# Side-chain changes in a nanobody against a Pif1-like 2B domain protein

The target is the DNA helicase Pif1-like 2B domain-containing protein of *Araneus ventricosus*.

Target sequence: MIPATLIEYRSFDTVVDADEAVNLPPEFLKSLDRAALPTHRLTLKTGCPIILLRNLYPTKLCNGTRLYVRKTLSIVIETTILTGKGKGETVVIPQIPLMPMDLPFNFKRLQLLVRLAFPITINKS

Starting nanobody, numbered sequentially: DVQLVESGGGLVQAGGSLRVSCAASGRTFDDIVMGWFRQAPGKEREFVAAIIVITGNTYYADSVKGRFTISRDSAKNTVYLQMNSLKPEDTAVYYCAAQYLAYPMTVQSDGSYSYWGQGTQVTVSS

Modelled complex:
């Protein structure tokens, strides 16, 4: 058995209002930790369970849909639906932009619209 | 937008082989998922095979695994379905489908695909 390789997907954040850019430094945006916002540094491996953060298709792809990662590719992940009517189906998830609606400022985050169902332990150096 | 044209369908005896092609025109070929679906008379359209063009990853229905191979030729913007060891139950109209990777999508679901060809008939005789 070959161990699964950890792959990190970093978000790309864009400030919507150029006049506010000086007040929204990249390190501040990267540090944001909110339940409905995918993290800036998302570390995944094959077999890890994840949770979809947006409603995309009724009944199969909803906010909270549980998936597991089958393959970690450079710009997409390949997953399998774990629960519900679409159980066992393959979902390909690209990085797409989202704009959080619950903040007093606007930015777009290009990221996988998922979160880990529970943390992956990684060895820090 | 992308336009899809299938070709290569026809009549073949059971146990034979046939290759169908799907030529795509329009946007960049690299950011697309292409799939093959088939529909026999009186039946629902069913998934056959798909390829994520940018990665080369392929997917097959269980009923065709080991017999069918999907492939791409990026220079010609074309996807092929090589069908070997054909059976009478493979008889159907074969449709090419495509979807740009702008949102999460289920690969095996025909509802995930926005662009469709007109289909090519494949008939497998006993």
């Amino acid at each position: 058995m070959i161990p699964a390789t950890l792959i990190e997907y970093r978000s790309f954040d864009t400030v919507v209002d150029a006049d506010e850019a000086v007040n929204l430094p990249p390190e501040f945006l990267k540090s944001l930790d909110r339940a409905a916002l995918p993290t800036h540094r998302l570390t995944l491996k094959t077999g890890c369970p994840i949770i979809l953060l947006r409603n995309l298709y009724p009944t199969k792809l909803c906010n909270g849909t549980r998936l597991y990662v089958r393959k970690t590719l450079s710009i997409v992940i390949e997953t399998t639906i774990l629960t519900g009517k679409g159980k066992g189906e393959t979902v390909v998830i690209p990085q797409i932009p989202l704009m959080p609606m619950d903040l007093p400022f606007n930015f777009k985050r290009l990221q996988l619209l998922v979160r880990l169902a529970f943390p992956i332990t990684i060895n820090k150096s | 937008d992308v336009q899809l044209v299938e070709s290569g369908g026809g009549l073949v005896q059971a146990g034979g082989s046939l290759r169908v092609s799907c030529a795509a025109s329009g946007r960049t070929f690299d950011d697309i998922v292409m799939g093959w679906f088939r529909q026999a008379p009186g039946k629902e359209r069913e998934f056959v095979a798909a390829i994520i063009v940018i990665t080369g990853n392929t997917y097959y229905a269980d009923s065709v695994k080991g017999r069918f191979t999907i492939s791409r030729d990026s220079a010609k913007n074309t996807v092929y379905l090589q069908m070997n060891s054909l059976k009478p139950e493979d008889t159907a109209v074969y449709y090419c489908a495509a979807q740009y990777l702008a949102y999460p999508m289920t690969v095996q679901s025909d509802g995930s695909y926005s662009y469709w060809g007109q289909g090519t008939q494949v008939t497998v005789s006993s």

All structures and binding effects here are inferred by computation, not measured.

## The CDR3 backbone pairing and its surroundings

The first candidate puts aspartate in place of the binder's Gln108, which rests against target Thr90 and hydrogen-bonds to its side chain and backbone. With this change, the binder is predicted to hold the target far less firmly. No reliable pose emerges. Aspartate is probably too short for those bonds, and it brings negative charge near target Glu89.

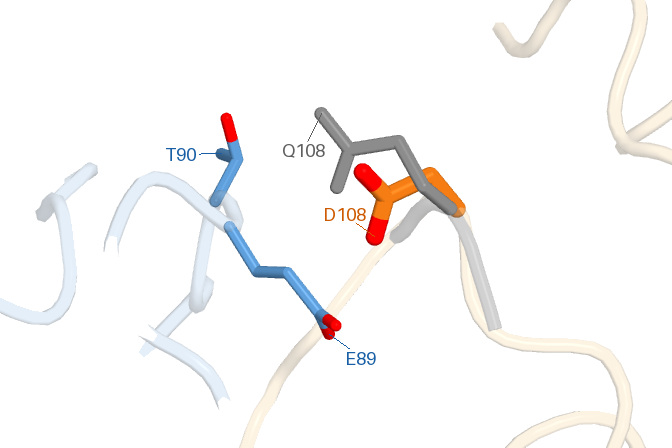
Aspartate (orange) in place of Gln108 (gray), overlaid on the starting pose near target Glu89 and Thr90 (blue). The close-ups each come from a single predicted structure, whose polar contacts are dashed; some don't hold up in repeat predictions, and the text doesn't count them.

Next come leucine in place of Ile54, which touches target Ile75, and phenylalanine in place of Leu101, which touches target Val92. The pair gives a predicted loss of affinity against the parent sequence, the best design so far. The binder cannot be placed with confidence. Both changes stay hydrophobic, so shape is the likelier problem.

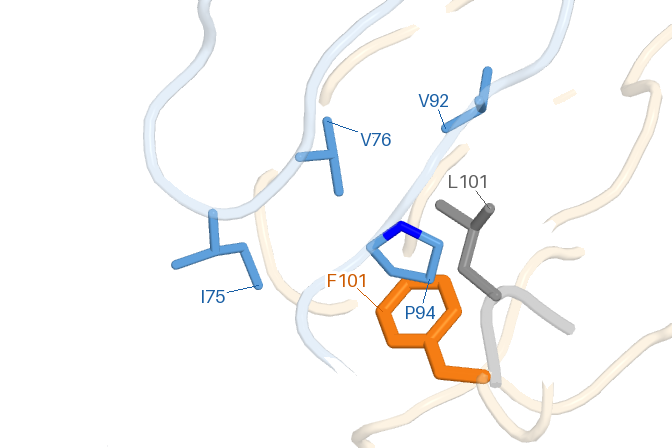
Phenylalanine in place of Leu101, with target Ile75, Val76, Val92 and Pro94.

Glutamate goes in place of Val107, which pairs backbone to backbone with target Thr90 and leans on Val92. The target should now be bound far worse than by the parent sequence. The pose is unresolved, but partly burying a charge near target Glu89 could disrupt the pairing.

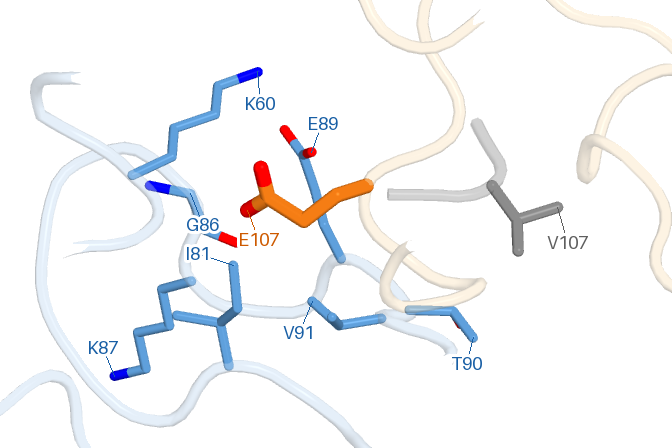
Glutamate in place of Val107, overlaid on the parent pose near target Lys60, Glu89 and Thr90.

Isoleucine in place of Leu101, over target Val92, comes with lysine in place of Thr106, which grazes target Leu61, Ile81 and Glu89 through Val91. The modelled hold is much weaker. Without a dependable pose, I can't separate altered branching at 101 from a long, charged side chain at 106.

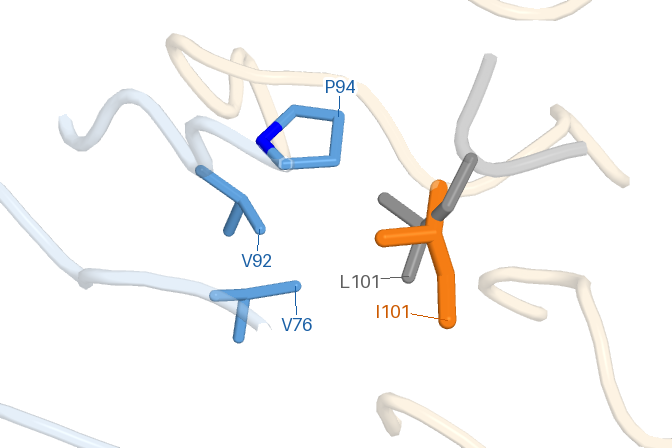
Isoleucine in place of Leu101, overlaid on the parent pose near target Val76, Val92 and Pro94.

Aspartate in place of Leu101 alters the contact with target Val92 on its own. The result is a large predicted loss of affinity, with no settled pose. This nonpolar patch probably offers a carboxylate nothing in return for shedding its water.

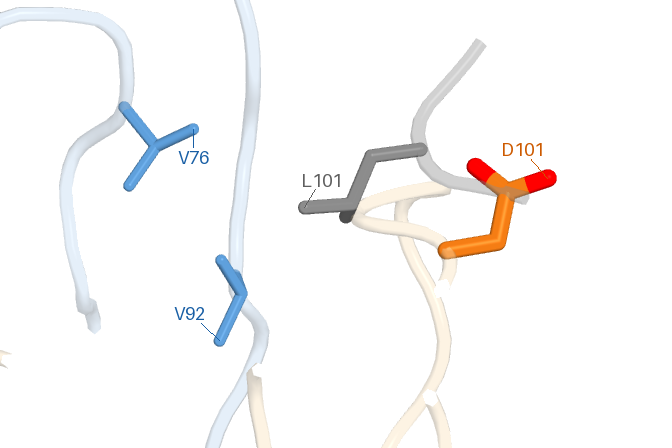
Aspartate in place of Leu101, with target Val76 and Val92.

## Around position 102 and the CDR2 flank

Tryptophan goes in place of Ala102, which only brushes target Pro94 and Ile96. The target is expected to be bound about as well as by the parent sequence, which stays unchanged. The indole merely skims target Ile96, suggesting that its bulk sits mostly in solvent.

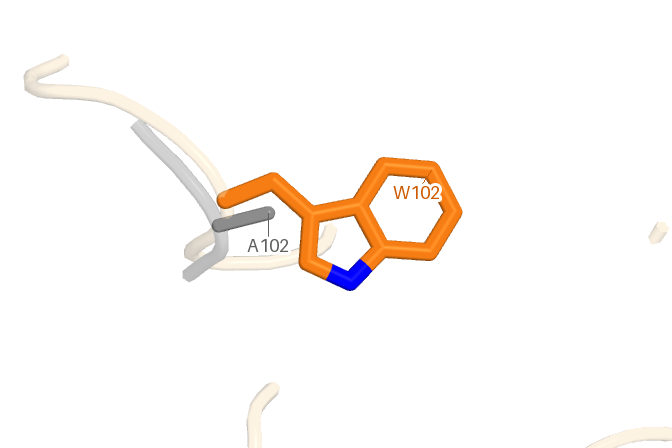
Tryptophan in place of Ala102, with no target residue close enough to draw.

Valine in place of that lightly engaged Ala102 accompanies aspartate in place of Tyr59, which hydrogen-bonds to target Glu78 and lies against it and Thr90. This binder is predicted to grip far less firmly, and its position is uncertain. Since 102 accepts tryptophan, I suspect the aspartate, which removes a ring and sets acid beside acid.

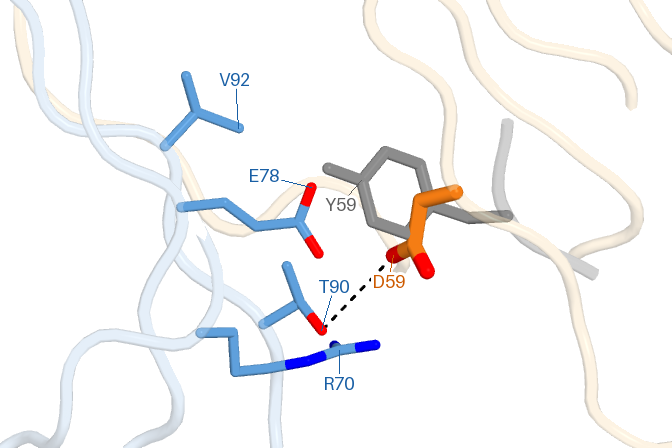
Aspartate in place of Tyr59, with target Arg70, Glu78, Thr90 and Val92.

## Along CDR3

Tryptophan in place of Leu101, beside target Val92, is paired with methionine in place of Pro104, which nestles against target Leu56, Ile93 and Pro94. Computed affinity falls steeply. There is no trustworthy pose to inspect, though either larger side chain could crowd the interface.

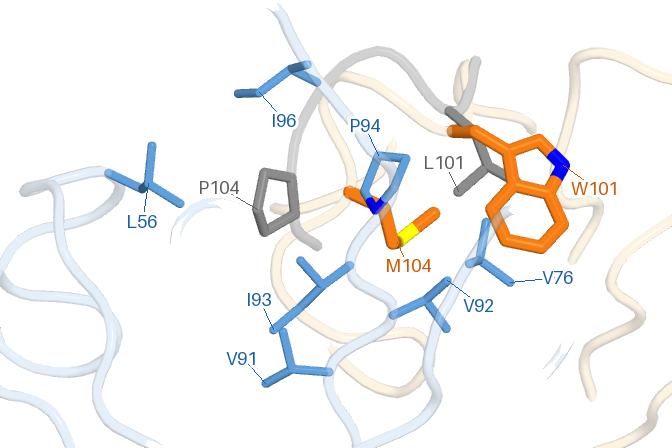
Tryptophan in place of Leu101 and methionine in place of Pro104, overlaid on the parent pose near target Leu56, Val92 and Pro94.

Another candidate has valine in place of Met105, whose backbone pairs with target Val92, and arginine in place of Ser109, which scarcely reaches target Lys60 and Glu89. The target is predicted to be bound better, and both changes enter the parent sequence.

Val105 keeps the backbone bond. Arg109 lies against both target residues and forms a salt bridge with Glu89, which plausibly outweighs the like charge of Lys60, although valine's preference for extended backbones may also help. Binder Leu101 shifts from target Val92 to Val76, Pro104 trades target Ile93 for Ile96, and Thr106 settles against target Glu89.

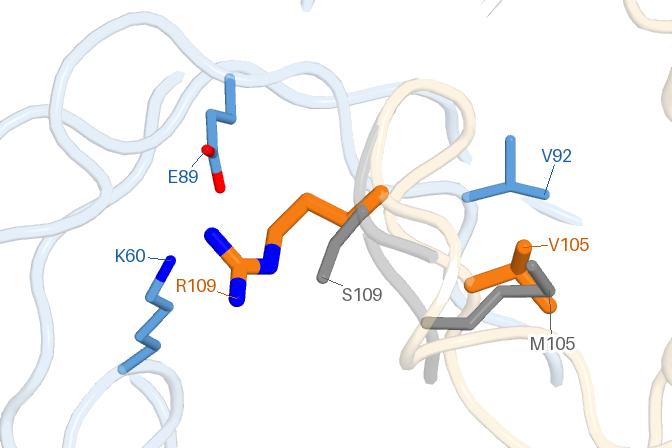
Valine in place of Met105 and arginine in place of Ser109, with target Lys60, Glu89 and Val92.

## CDR2 and the middle of CDR3

Asparagine goes in place of Ile54, the neighbor of target Ile75. The binder holds more firmly in the model, so Asn54 is carried forward. It still meets Ile75, as binder Asp31 now does too. A polar group may suit a partly exposed spot, but the contacts don't clearly explain the gain.

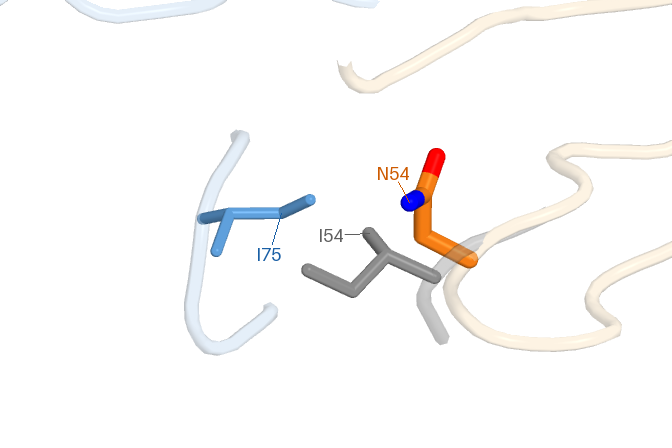
Asparagine in place of Ile54, with target Ile75.

Tyrosine in place of Leu101, now on target Val76, comes with glutamine in place of Pro104, now against target Leu56, Leu61 and Ile96. Predicted affinity drops sharply, and no convincing pose results. Both changes add bulk and polarity at nonpolar contacts, so either could be responsible.

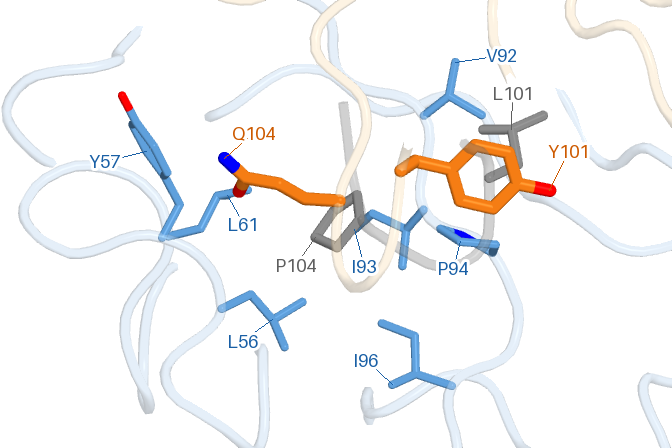
Tyrosine in place of Leu101 and glutamine in place of Pro104, with target Leu56, Leu61, Val92 and Ile96.

Aspartate in place of Asn57, which touches target Leu73, is combined with tyrosine in place of Ala102, at the fringe of target Pro94 and Ile96. Expect the target to be bound worse than by the parent sequence. Asp57 keeps its contact and Tyr102 hardly reaches Ile96, while binder Asp31 and Leu101 lose target Ile75 and Val76, respectively. Negative charge near target Glu78 may contribute.

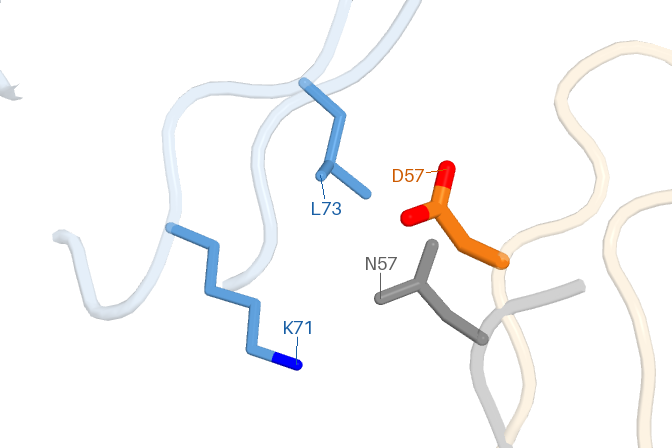
Aspartate in place of Asn57, with target Lys71 and Leu73.

Glutamate goes in place of Pro104, among target Leu56, Leu61 and Ile96, and asparagine in place of Gly111, whose backbone hydrogen-bonds to target Tyr57. The predicted hold is far weaker, with no clear binding geometry. Burying a charge is one plausible cost, and losing glycine's flexibility is another.

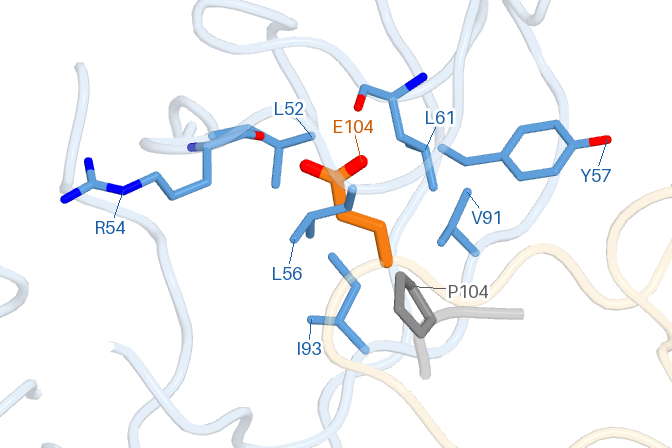
Glutamate in place of Pro104, overlaid on the parent pose near target Leu56, Tyr57 and Leu61.

Serine in place of Asn57, on target Leu73, accompanies alanine in place of Pro104, in the same hydrophobic cluster. This candidate shows a predicted affinity gain and becomes the parent sequence.

Ser57 leaves Leu73 to hydrogen-bond with target Glu78, and Ala104 fits against target Leu56 and Ile93. Binder Ile52, Leu101 and Tyr103 gain contacts with target Glu78, Val92 and Pro58, respectively. In exchange, Asp31 leaves target Ile75, Tyr59 stops packing against target Glu78, and Gln108 loses its bond to the side chain of target Thr90. The smaller residues may let the loops seat better, though neither change is tested alone.

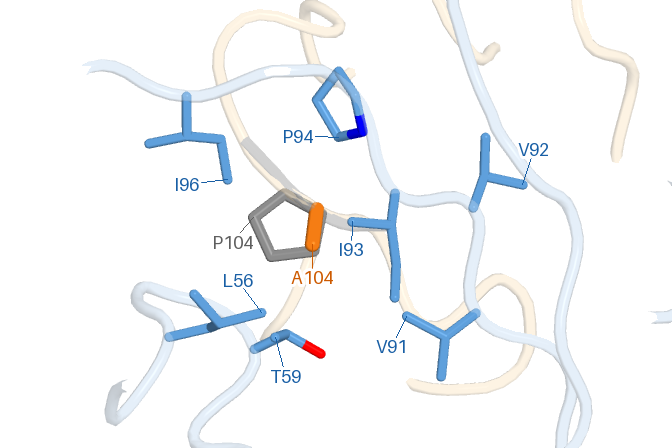
Alanine in place of Pro104, with target Leu56, Ile93 and Pro94.

## Position 104 and the far end of CDR3

Tryptophan goes in place of Ala104, on target Leu56 and Ile93, and asparagine in place of Gln108, which touches target Glu89 and bonds to the Thr90 backbone. The target is predicted to be bound far worse. Trp104 reaches target Leu56, Tyr57, Leu61 and Val91, but Asn108 loses the backbone bond. Binder Tyr103 leaves target Pro58, and Thr106 and Ser112 lose hydrogen bonds to target Thr59. The indole may wedge the loop away, or the shorter amide may fall short.

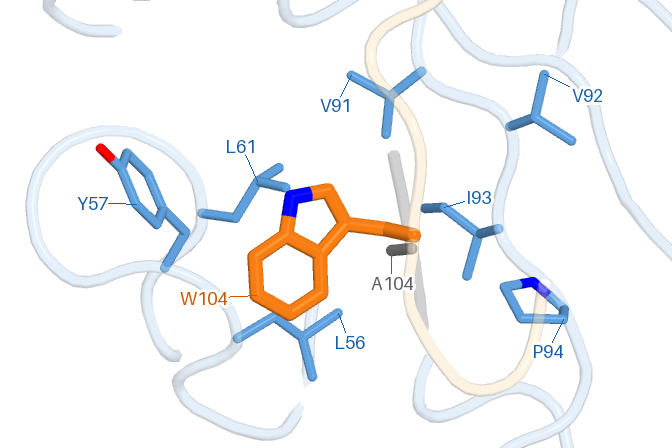
Tryptophan in place of Ala104, with target Leu56, Tyr57, Leu61 and Val91.

Proline returns in place of Ala104, beside target Leu56 and Ile93, with glutamate in place of Asp110, which has no steady target contact. The computed grip is much weaker. Pro104 meets target Leu56, Pro94 and Ile96, and its backbone bonds to Tyr57, while Glu110 finds no lasting partner. The same links to target Pro58 and Thr59 disappear, and Arg109 again nears target Lys60. Either change could be reshaping the loop.

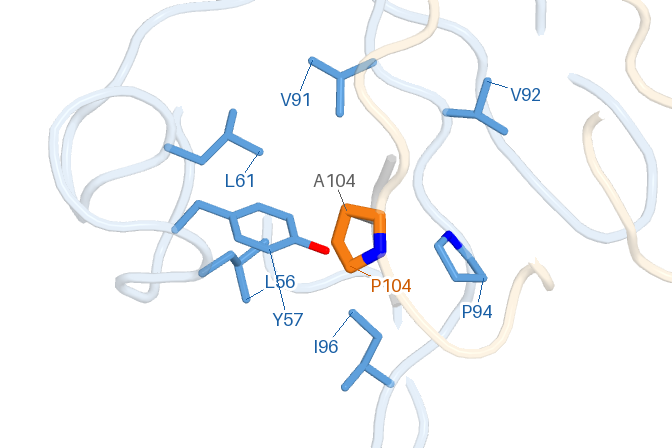
Proline in place of Ala104, with target Leu56, Tyr57, Pro94 and Ile96.

The same proline in place of Ala104 is then paired with serine in place of Gly111, which now just grazes target Pro58. The predicted affinity loss is large. Pro104 contacts target Leu56, Tyr57 and Ile96, and Ser111 makes no stable contact. Contacts return at target Ile75, Glu78 and Thr90, but binder Tyr103, Thr106 and Gln108 lose their links to target Pro58, Thr59 and Glu89, respectively. Earlier parents tolerate proline, so the cost may depend on its context or come from replacing glycine.

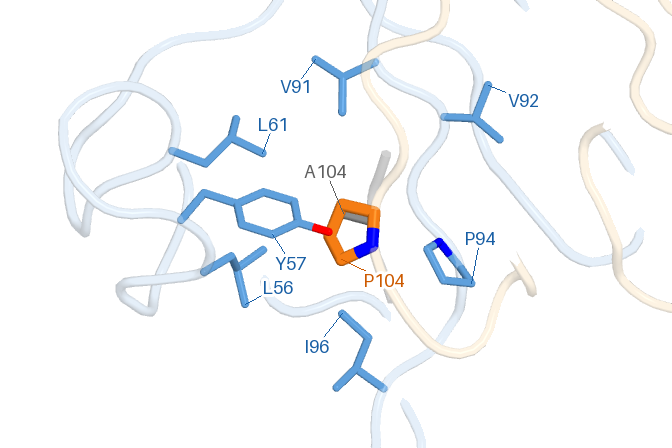
Proline in place of Ala104 in the Ser111 candidate, with target Leu56, Tyr57 and Ile96.

## The whole interface

The best design carries Asn54, Ser57, Ala104, Val105 and Arg109. It is predicted to bind far better than the start, with a confidently modelled interface.

Its sequence: DVQLVESGGGLVQAGGSLRVSCAASGRTFDDIVMGWFRQAPGKEREFVAAIIVNTGSTYYADSVKGRFTISRDSAKNTVYLQMNSLKPEDTAVYYCAAQYLAYAVTVQRDGSYSYWGQGTQVTVSS

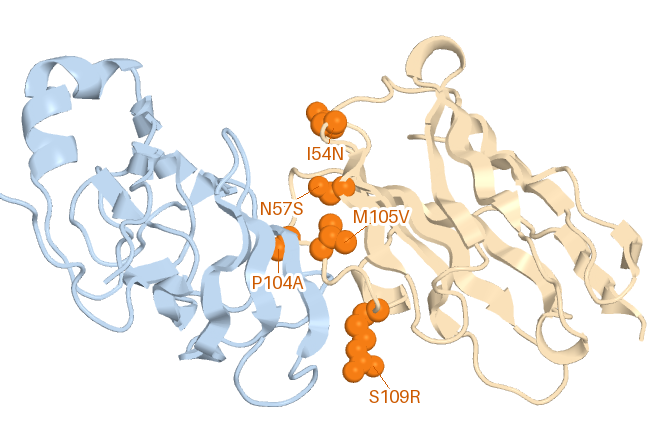
The final complex, with the target pale blue, the binder pale orange and the changed side chains as orange spheres.

The predictions favor a CDR3 whose backbone at 105 and 107 pairs with target Val92 and Thr90, with valine at both positions. Around that pairing, they favor leucine at 101 over target Val92, a small residue at 104 against target Leu56 and Ile93, glutamine at 108 reaching the target backbone, and arginine at 109 beside target Glu89. Binder hydroxyl groups supply hydrogen bonds, from Ser57 and Tyr59 to target Glu78 and from Thr106 and Ser112 to target Thr59. Asparagine is preferred over isoleucine at 54, while bulk at 102 brings no predicted benefit.

They argue most directly against acidic residues at 101, 107 and 108. With less certainty, because those changes come in pairs, they also disfavor acids at 57 and 59, aromatics at 101, large or charged residues at 104, and changes at 106, 110 or 111 that might disturb the loop.